# Designing an antibody Fv against a RelE/ParE family toxin

The target is a type II toxin-antitoxin system RelE/ParE family toxin from Methanoregula sp.

Target sequence: MDIVGFKTPELQAICESEREANRKLGAPCAKKLRTRLSEIQAAPFATNLPAGNPHELKRERAGEYSLSLVGLVRLTFVPANSPVPTKDGRIDWSKVNKVTIEYIGNYHDY

Starting Fv: VH: EVQLVESGGGLVQPGGSLRLSCAASGLTLSDNAMRWVRQAPGKGLEWVSLILPDGKTYYADSVKGRFIISRHNSKNILYLQMNSLRAEDTAVYFCARPFMLHILDVWGQGTAVTVSA VL: DIQLTQSPSFLSASVGDRVTITCRASQGIGYRLAWYQQKPGRAPKLLIYAASILRSGVPSRFSGSGSGTVFTLTISSLQPEDFATYYCQQYYSDPYTFGQGTKLEIK

Computed backbone of the complex, before any changes:
């Protein structure tokens, strides 16, 4: 899939810089982030992601797709296809091949 | 801070050999897809070789069978063994690593190799 | 291998000018194109990746566009430090090939 954007400049800096990723996330989590970004770029579609318990989020984070990093820390992304692929009024993740990185953190601790 | 420093370049006769080194600091080579890229005088950039974190290696057709990429994990040094050197191998050689596995962001200063009689 | 062809190969311009450099790929590469700036005796510097994402810390006068086979780098108002050679690179499939370069010189 093509990563075509980031939600915020801070998130972009974390994904671009090993130093920034290490500083913000710690070394084990930063290493996992690099692995997940590589897997995203290698997979043809979101449903082809090989690891990290890939799944669609619900409720307040509906429309995001989640990958595990370390512990409870997650990486999420949203579709960037134009138009966004849908089936039965829902995002068709089997046809999502362009993404914007949306969030890195623990969304379980609201 | 991440730094890559190449060394081992020089003047060599055709058919000769050289080993280039790339000393890394601020990163672990075995966690990265490390690459060698070269630039002939007055010419563009040309990829040469790649070593993946798992140790798999890849080469440009122009150097395959003559060049060997390797690394020493405890010393954190990347190597390029260049054998059966030809005049067309004359270039500045850079080591580089990606920040998103595929996009080269960190480059060394380069080391010059001249192959002439 | 995927061939990248830049146009023009050479460009003469003045400070304050708007310039555009084109990169054409021999096959579709989606958005997997990067732009580098290189000054004499220096290593290349990454400017743009994913065709249009500006690397953190790169001035906003640089922009990129395109997808598939045709891509452009634009500098909206040239500064003295922008006179350099510019390369496109595809990272769609190995080997990651480069364009032949575009030399941008002061007029």

Every structure and binding outcome here is computed rather than measured.

## The light-chain loops and their heavy-chain neighbors

Weaker or stronger: the binder with L:Tyr31Leu + L:Leu54Asn + L:Arg55Lys? Stronger, the prediction says. (H: and L: mark the heavy and light chains, each numbered sequentially; unprefixed residues are the target's.)

L:Tyr31 lay against Asp2, Val4 and Lys98, while leucine keeps only Asp2. Position L:54 still hydrogen-bonds to Gln12 through its backbone. L:Arg55 formed a salt bridge with Glu16, which lysine merely grazes, and L:Ile53 loses touch with Phe6. These thinner contacts don't explain the gain, but this design becomes the parent.

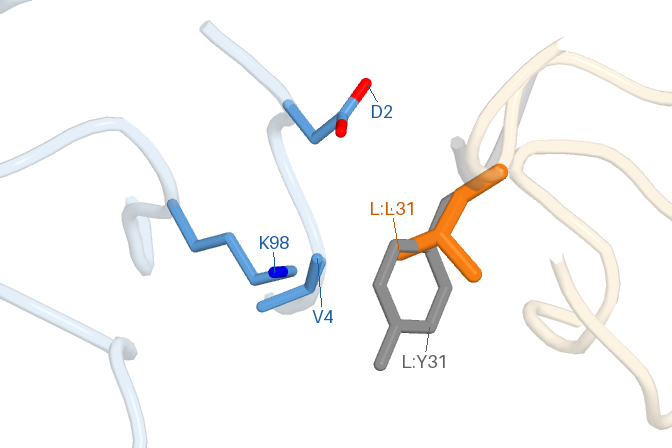
L:Tyr31Leu beside Asp2, Val4 and Lys98, with the old side chain gray, the new one orange and target residues blue. In every panel, a dashed line is a polar contact in that particular model; the discussion ignores those that don't recur across predictions.

What is the impact of H:Asp105His on binding strength? Predicted strength is unaffected. Aspartate and histidine both only brush Glu16, so removing the negative charge seems to matter little. Elsewhere, L:Ile53 regains Phe6, while hydrogen bonds from H:Pro98 to Arg34 and from L:Tyr49 to Gln12 disappear. The parent stays.

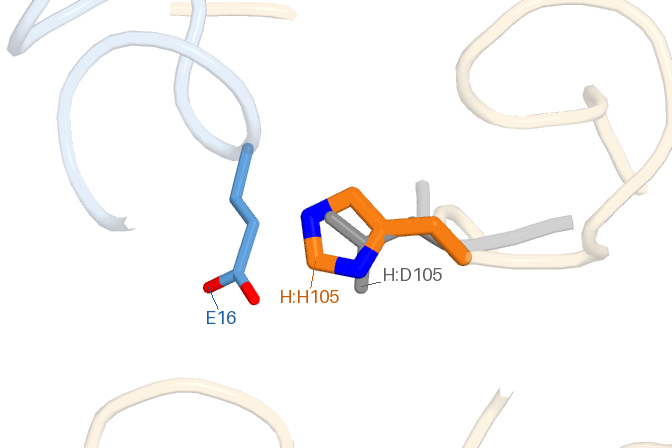
H:Asp105His next to Glu16.

Would H:Leu52Asp + L:Ile53Val leave the binder binding any differently from the parent? Yes, it is predicted to bind more strongly. Position H:52 has no lasting target contact before or after. At L:53, the smaller valine keeps isoleucine's hydrophobic contact with Val4, and nearby L:Tyr49 loses its hydrogen bond to Gln12. The contacts offer no clear reason for the improvement, and both mutations are carried forward.

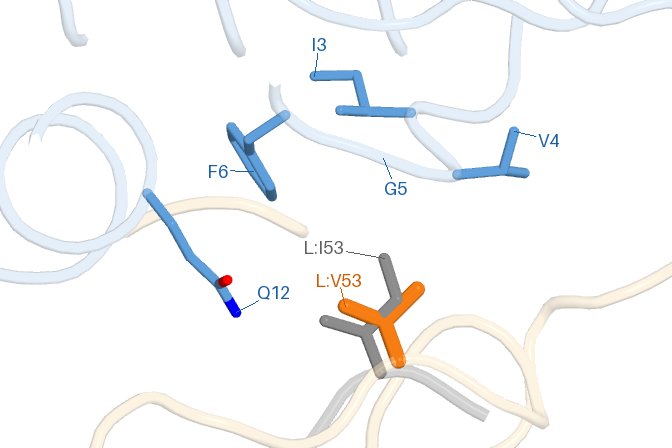
L:Ile53Val with Ile3, Val4, Gly5, Phe6 and Gln12.

## Around Gln12 and Glu16

What does L:Leu31Arg + L:Lys55Tyr + L:Ser56His do to the interaction? It loosens it sharply in the model, which no longer places the antibody reliably. In the parent, L:Leu31 rests against Asp2 and Lys98, L:Lys55 skims Gln12 and Glu16, and L:Ser56 hydrogen-bonds to Glu16 through backbone and side chain. Rings may crowd the Glu16 site, or arginine may repel Lys98. The parent is kept.

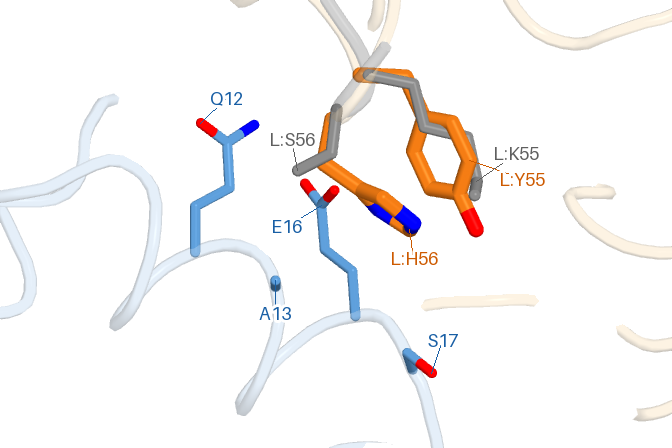
L:Ser56His and L:Lys55Tyr near Gln12, Ala13, Glu16 and Ser17.

Is the binder weaker or stronger with L:Val53Gly + L:Ser56Gly? Much weaker by prediction, with no dependable binding mode. Glycine removes the side chain that covered Val4 and the one that bonded to Glu16. It also frees the backbone, so this light-chain loop, CDR-L2, may hold its shape less well. Neither mutation is kept.

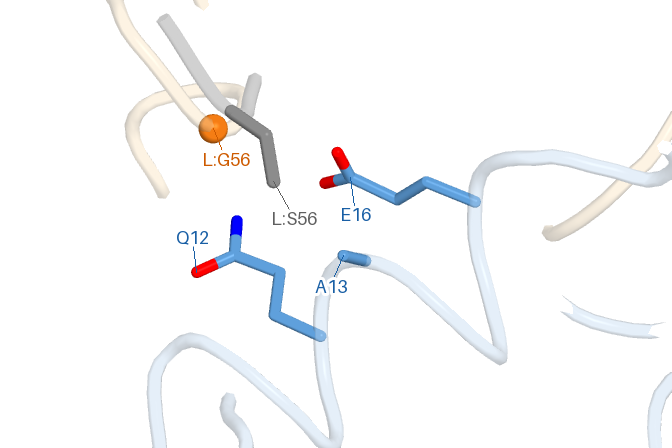
L:Ser56Gly beside Gln12, Ala13 and Glu16.

How does H:Arg97Leu + L:Val53Glu + L:Asn54Asp affect binding strength? Predicted strength falls steeply, and the docked position becomes uncertain. Leucine cannot replace H:Arg97's salt bridge with Glu18, though it removes a positive charge near Arg34. The other mutations put acids at the hydrophobic Val4 contact and at the backbone link to Gln12. Any of these could be responsible, and the parent stands.

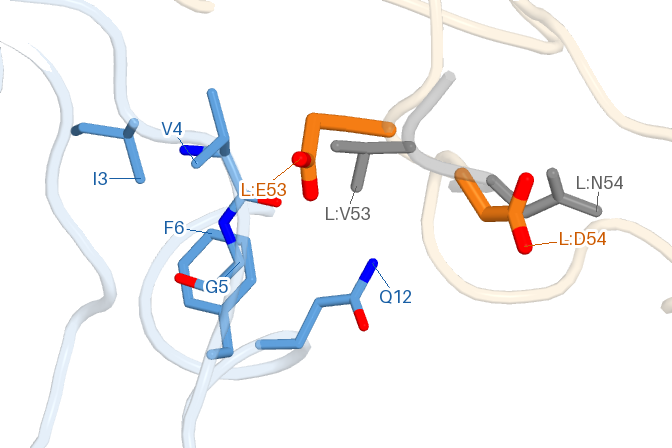
L:Val53Glu and L:Asn54Asp laid onto the parent's pose, with Val4, Phe6 and Gln12 among the target residues drawn.

Would H:Asp31Phe + L:Leu31Lys + L:Ser56Leu change how the binder holds the target? Yes, the predicted hold is far weaker. H:Asp31's salt bridge with Lys31 becomes simple packing. L:Lys31 loses Asp2 and stays against the like-charged Lys98. L:Leu56 keeps the backbone bond to Glu16 and trades the side-chain bond for contact with Gln12 and Ala13. Poorer charge pairing is a plausible cause, though no mutation is isolated, and all are dropped.

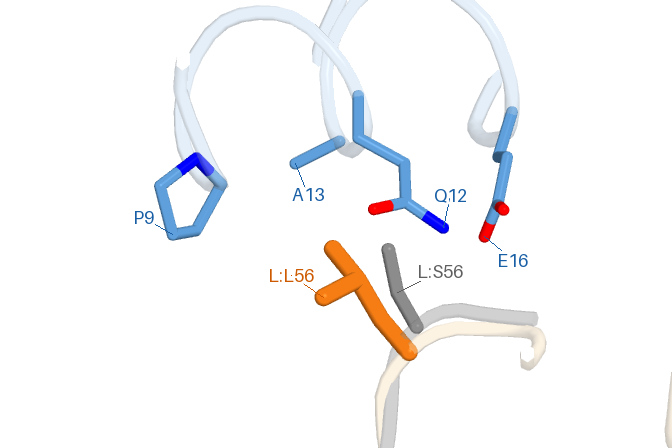
L:Ser56Leu among Pro9, Gln12, Ala13 and Glu16.

## Heavy-chain loops and the surrounding contacts

What does H:Leu101Glu + L:Leu31His do to the interaction? It is predicted to loosen it greatly, leaving no trustworthy complex. H:Leu101, in CDR-H3, was packed against Gln41, and L:Leu31 against Asp2 and Lys98. Both nonpolar side chains become polar, and shielding a glutamate from water may be especially costly. The parent remains.

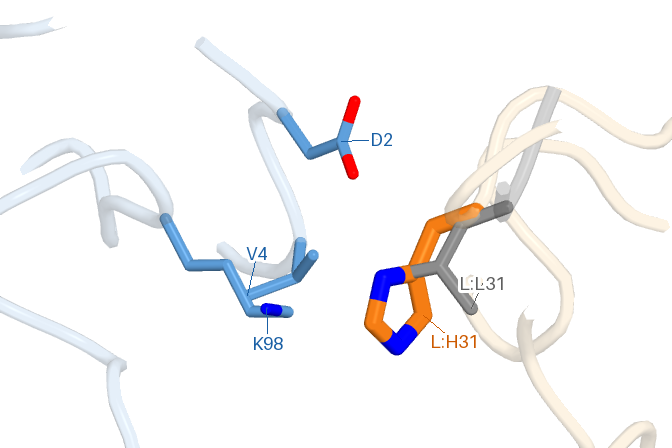
L:Leu31His near Asp2, Val4 and Lys98.

Weaker or stronger: the binder with H:Leu29Ser? Stronger, as modelled. The leucine in CDR-H1 made no consistent target contact, whereas serine sits against Arg34. H:Met100 gains packing with Leu33 and Arg34, and H:His102 gains a hydrogen bond to Ser38, although H:Arg97 loses its salt bridge with Glu18. The smaller residue may let the heavy-chain loops settle against the Arg34 helix. This is the new parent.

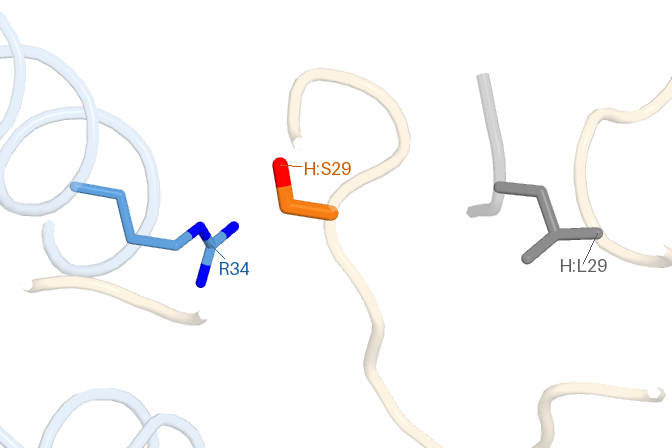
H:Leu29Ser beside Arg34, with the old binder laid onto the new pose.

What impact does L:Ser56Asp have on binding strength? Computed strength decreases drastically, and no convincing pose is found. Serine hydrogen-bonded to Glu16, and aspartate would put a negative charge right beside that acidic side chain. Repulsion is the likely explanation, and here the cost belongs to a single mutation. Serine stays.

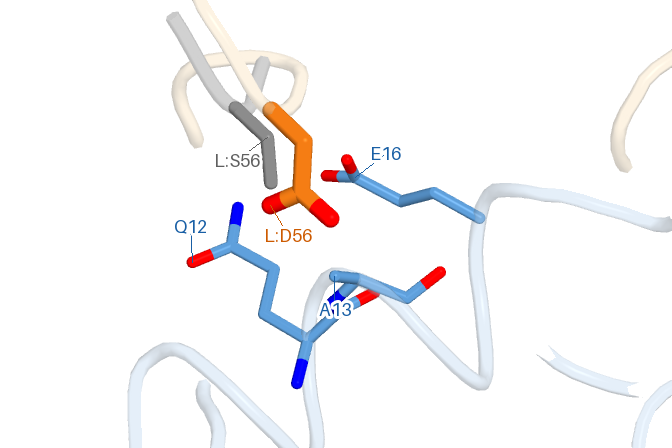
L:Ser56Asp laid onto the parent's pose, near Gln12, Ala13 and Glu16.

Would H:Phe99Gly make the binder bind any differently? Yes, far more strongly, according to the prediction. The phenyl ring lay across Glu16 and Glu18, while glycine only grazes Arg34. The gains appear elsewhere: H:Arg97 recovers its salt bridge with Glu18, the H:Pro98 backbone hydrogen-bonds to Arg34, and H:Glu1 reaches Arg19, though H:His102 loses its hold on Ser38.

A bulky ring is a poor partner for acidic side chains, and removing it probably lets CDR-H3 seat better. Glycine's backbone freedom may help too. This design becomes the parent.

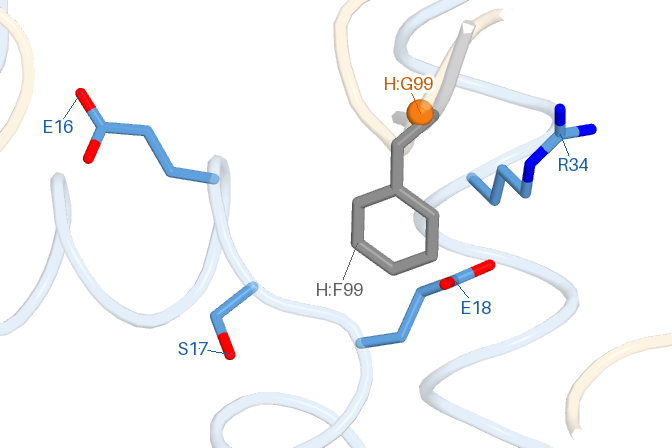
H:Phe99Gly with Glu16, Ser17, Glu18 and Arg34.

What does H:Leu101Tyr do to the interaction? It loosens it in the model. In the current parent, H:Leu101 nestles against Cys15, Glu16 and Leu37, with a backbone hydrogen bond to Gln41. Tyrosine touches Cys15, Glu16 and Gln41, but loses Leu37 and that bond. H:Pro98's bond to Arg34 also goes, suggesting that the larger ring displaces the loop. Leucine is retained.

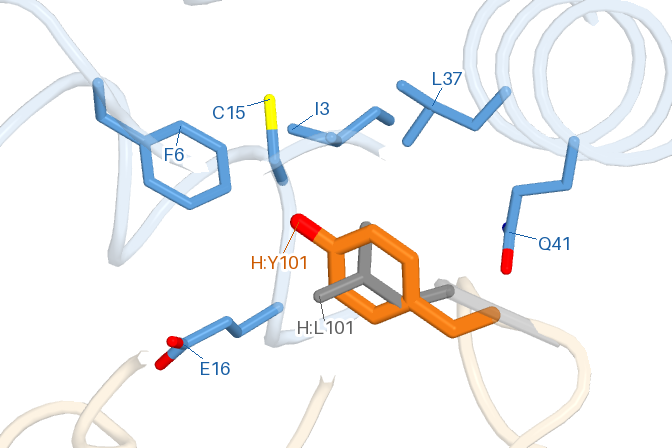
H:Leu101Tyr among Ile3, Phe6, Cys15, Glu16, Leu37 and Gln41.

Is the binder weaker or stronger with H:Leu101Trp + H:His102Leu + L:Arg32Met? Far weaker in the prediction, which cannot settle on a complex. Tryptophan is bulkier still than tyrosine, while H:His102 had only slight contact with Ser38 and Gln41. Methionine cannot reproduce L:Arg32's salt bridge with Asp2 or its hydrogen bonds to the backbones of Met1 and Gln41. Crowding and lost polar contacts may both contribute. The parent is unchanged.

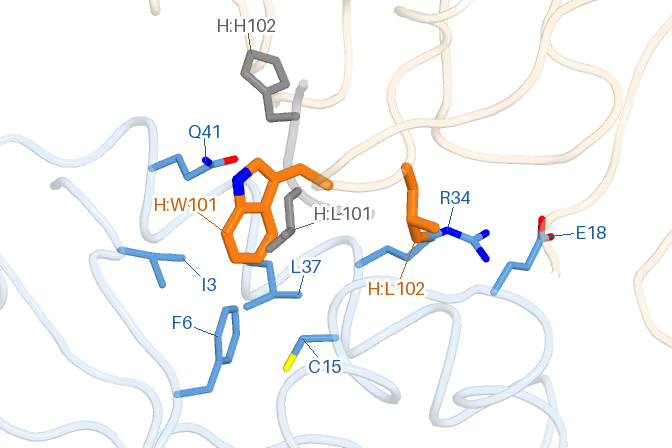
H:Leu101Trp and H:His102Leu, with Cys15, Arg34, Leu37 and Gln41 among the target residues drawn.

## The flanks of the interface

How does H:Leu27Thr + L:Tyr49Phe affect binding strength? Predicted strength is about the same. Threonine gives up H:Leu27's contact with Glu18. Phenylalanine keeps L:Tyr49's packing against Phe6 but loses Glu16, hydrogen bond included, while H:His102 gains contact with Ser38. The lost contacts appear dispensable or compensated for, and the parent stays.

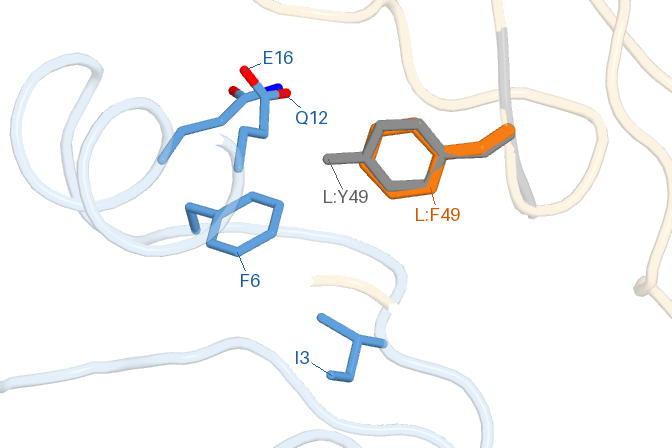
L:Tyr49Phe near Ile3, Phe6, Gln12 and Glu16.

Would H:Leu27Tyr + H:Gly99Ala + L:Arg32Ile bind any differently from the parent? Yes, it is expected to bind much more weakly, and its placement is unreliable. Tyrosine adds bulk where H:Leu27 met Glu18, and alanine adds a methyl group where H:Gly99 skirted Arg34. Isoleucine removes L:Arg32's polar links to Met1, Asp2 and Gln41. Losing that arginine again makes it a suspect, but it never changes alone. None of these mutations is kept.

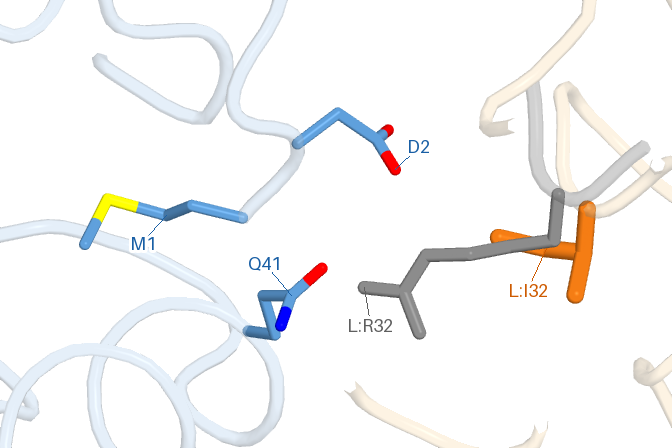
L:Arg32Ile laid onto the parent's pose, beside Met1, Asp2 and Gln41.

What does L:Ser56Ala do to the interaction? Nothing notable; the modelled interaction holds. Alanine loses the side-chain hydrogen bond to Glu16, keeps the backbone one and touches Gln12. Elsewhere, H:Asp31 gains a salt bridge with Arg34, H:His102 bonds to that residue's backbone, and H:Met100 reaches Ala21. The hydroxyl therefore looks optional, and a small, uncharged side chain may be what counts. The parent keeps serine.

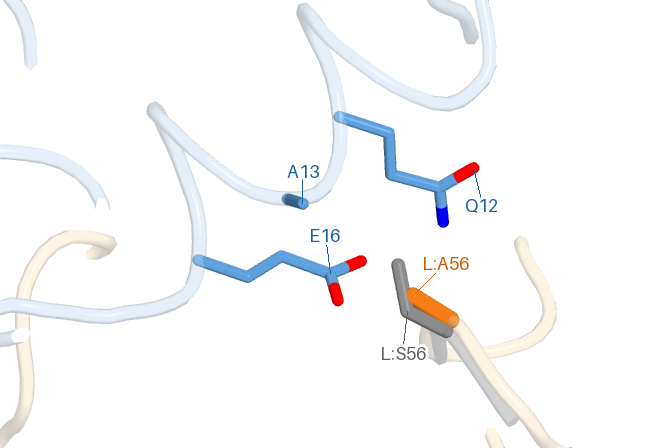
L:Ser56Ala beside Gln12, Ala13 and Glu16.

Weaker or stronger: the binder with L:Asn54Leu? Neither, by prediction. Restoring the original leucine preserves the hydrogen bond to Gln12, which comes from the backbone and so is available to either residue. This suggests that the earlier L:Leu54Asn contributed little to its design's gain. Asparagine stays.

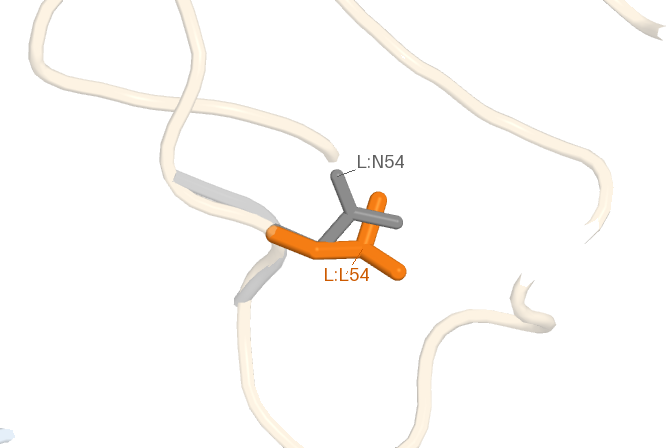
L:Asn54Leu, with no target residue close enough to be drawn.

## What the target wants from a binder

The best design is the parent established by H:Phe99Gly, which also carries H:Leu29Ser + H:Leu52Asp + L:Tyr31Leu + L:Ile53Val + L:Leu54Asn + L:Arg55Lys. It is predicted to bind far more strongly than the start, with a confidently modelled interface.

Its sequence: VH: EVQLVESGGGLVQPGGSLRLSCAASGLTSSDNAMRWVRQAPGKGLEWVSLIDPDGKTYYADSVKGRFIISRHNSKNILYLQMNSLRAEDTAVYFCARPGMLHILDVWGQGTAVTVSA VL: DIQLTQSPSFLSASVGDRVTITCRASQGIGLRLAWYQQKPGRAPKLLIYAASVNKSGVPSRFSGSGSGTVFTLTISSLQPEDFATYYCQQYYSDPYTFGQGTKLEIK

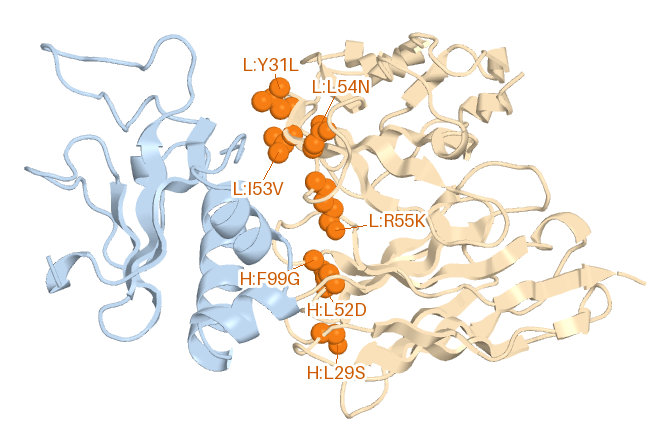
The whole final complex, with the target pale blue, the binder pale orange and side chains that differ from the start as orange spheres.

The predictions favor a compact CDR-H3 at the center. Glycine at H:99 and serine at nearby H:29 are the clearest gains, each shown on its own. H:Met100 spreads over Cys15 through Glu18, Leu33 and Arg34, and H:101 prefers leucine to tyrosine against Cys15 and Leu37. Around them, H:Arg97 pairs with Glu18, H:Glu1 pairs with Arg19, and H:Asn32 and the H:Pro98 backbone hydrogen-bond to Arg34.

On the light chain, the favored designs keep arginine at L:32 for Asp2 and the neighboring backbone, leucine at L:31 and valine at L:53 against Val4, though these were only changed in combinations. An aromatic ring at L:49 covers Phe6, L:54 accepts asparagine or leucine, and L:56 suits serine or alanine.

The predictions argue most directly against aspartate at L:56, beside Glu16, and against phenylalanine at H:99 or tyrosine at H:101. With less certainty, they also discourage glycines in CDR-L2, acids at L:53 or H:101, basic residues at L:31, bulk at L:56 and removal of L:Arg32.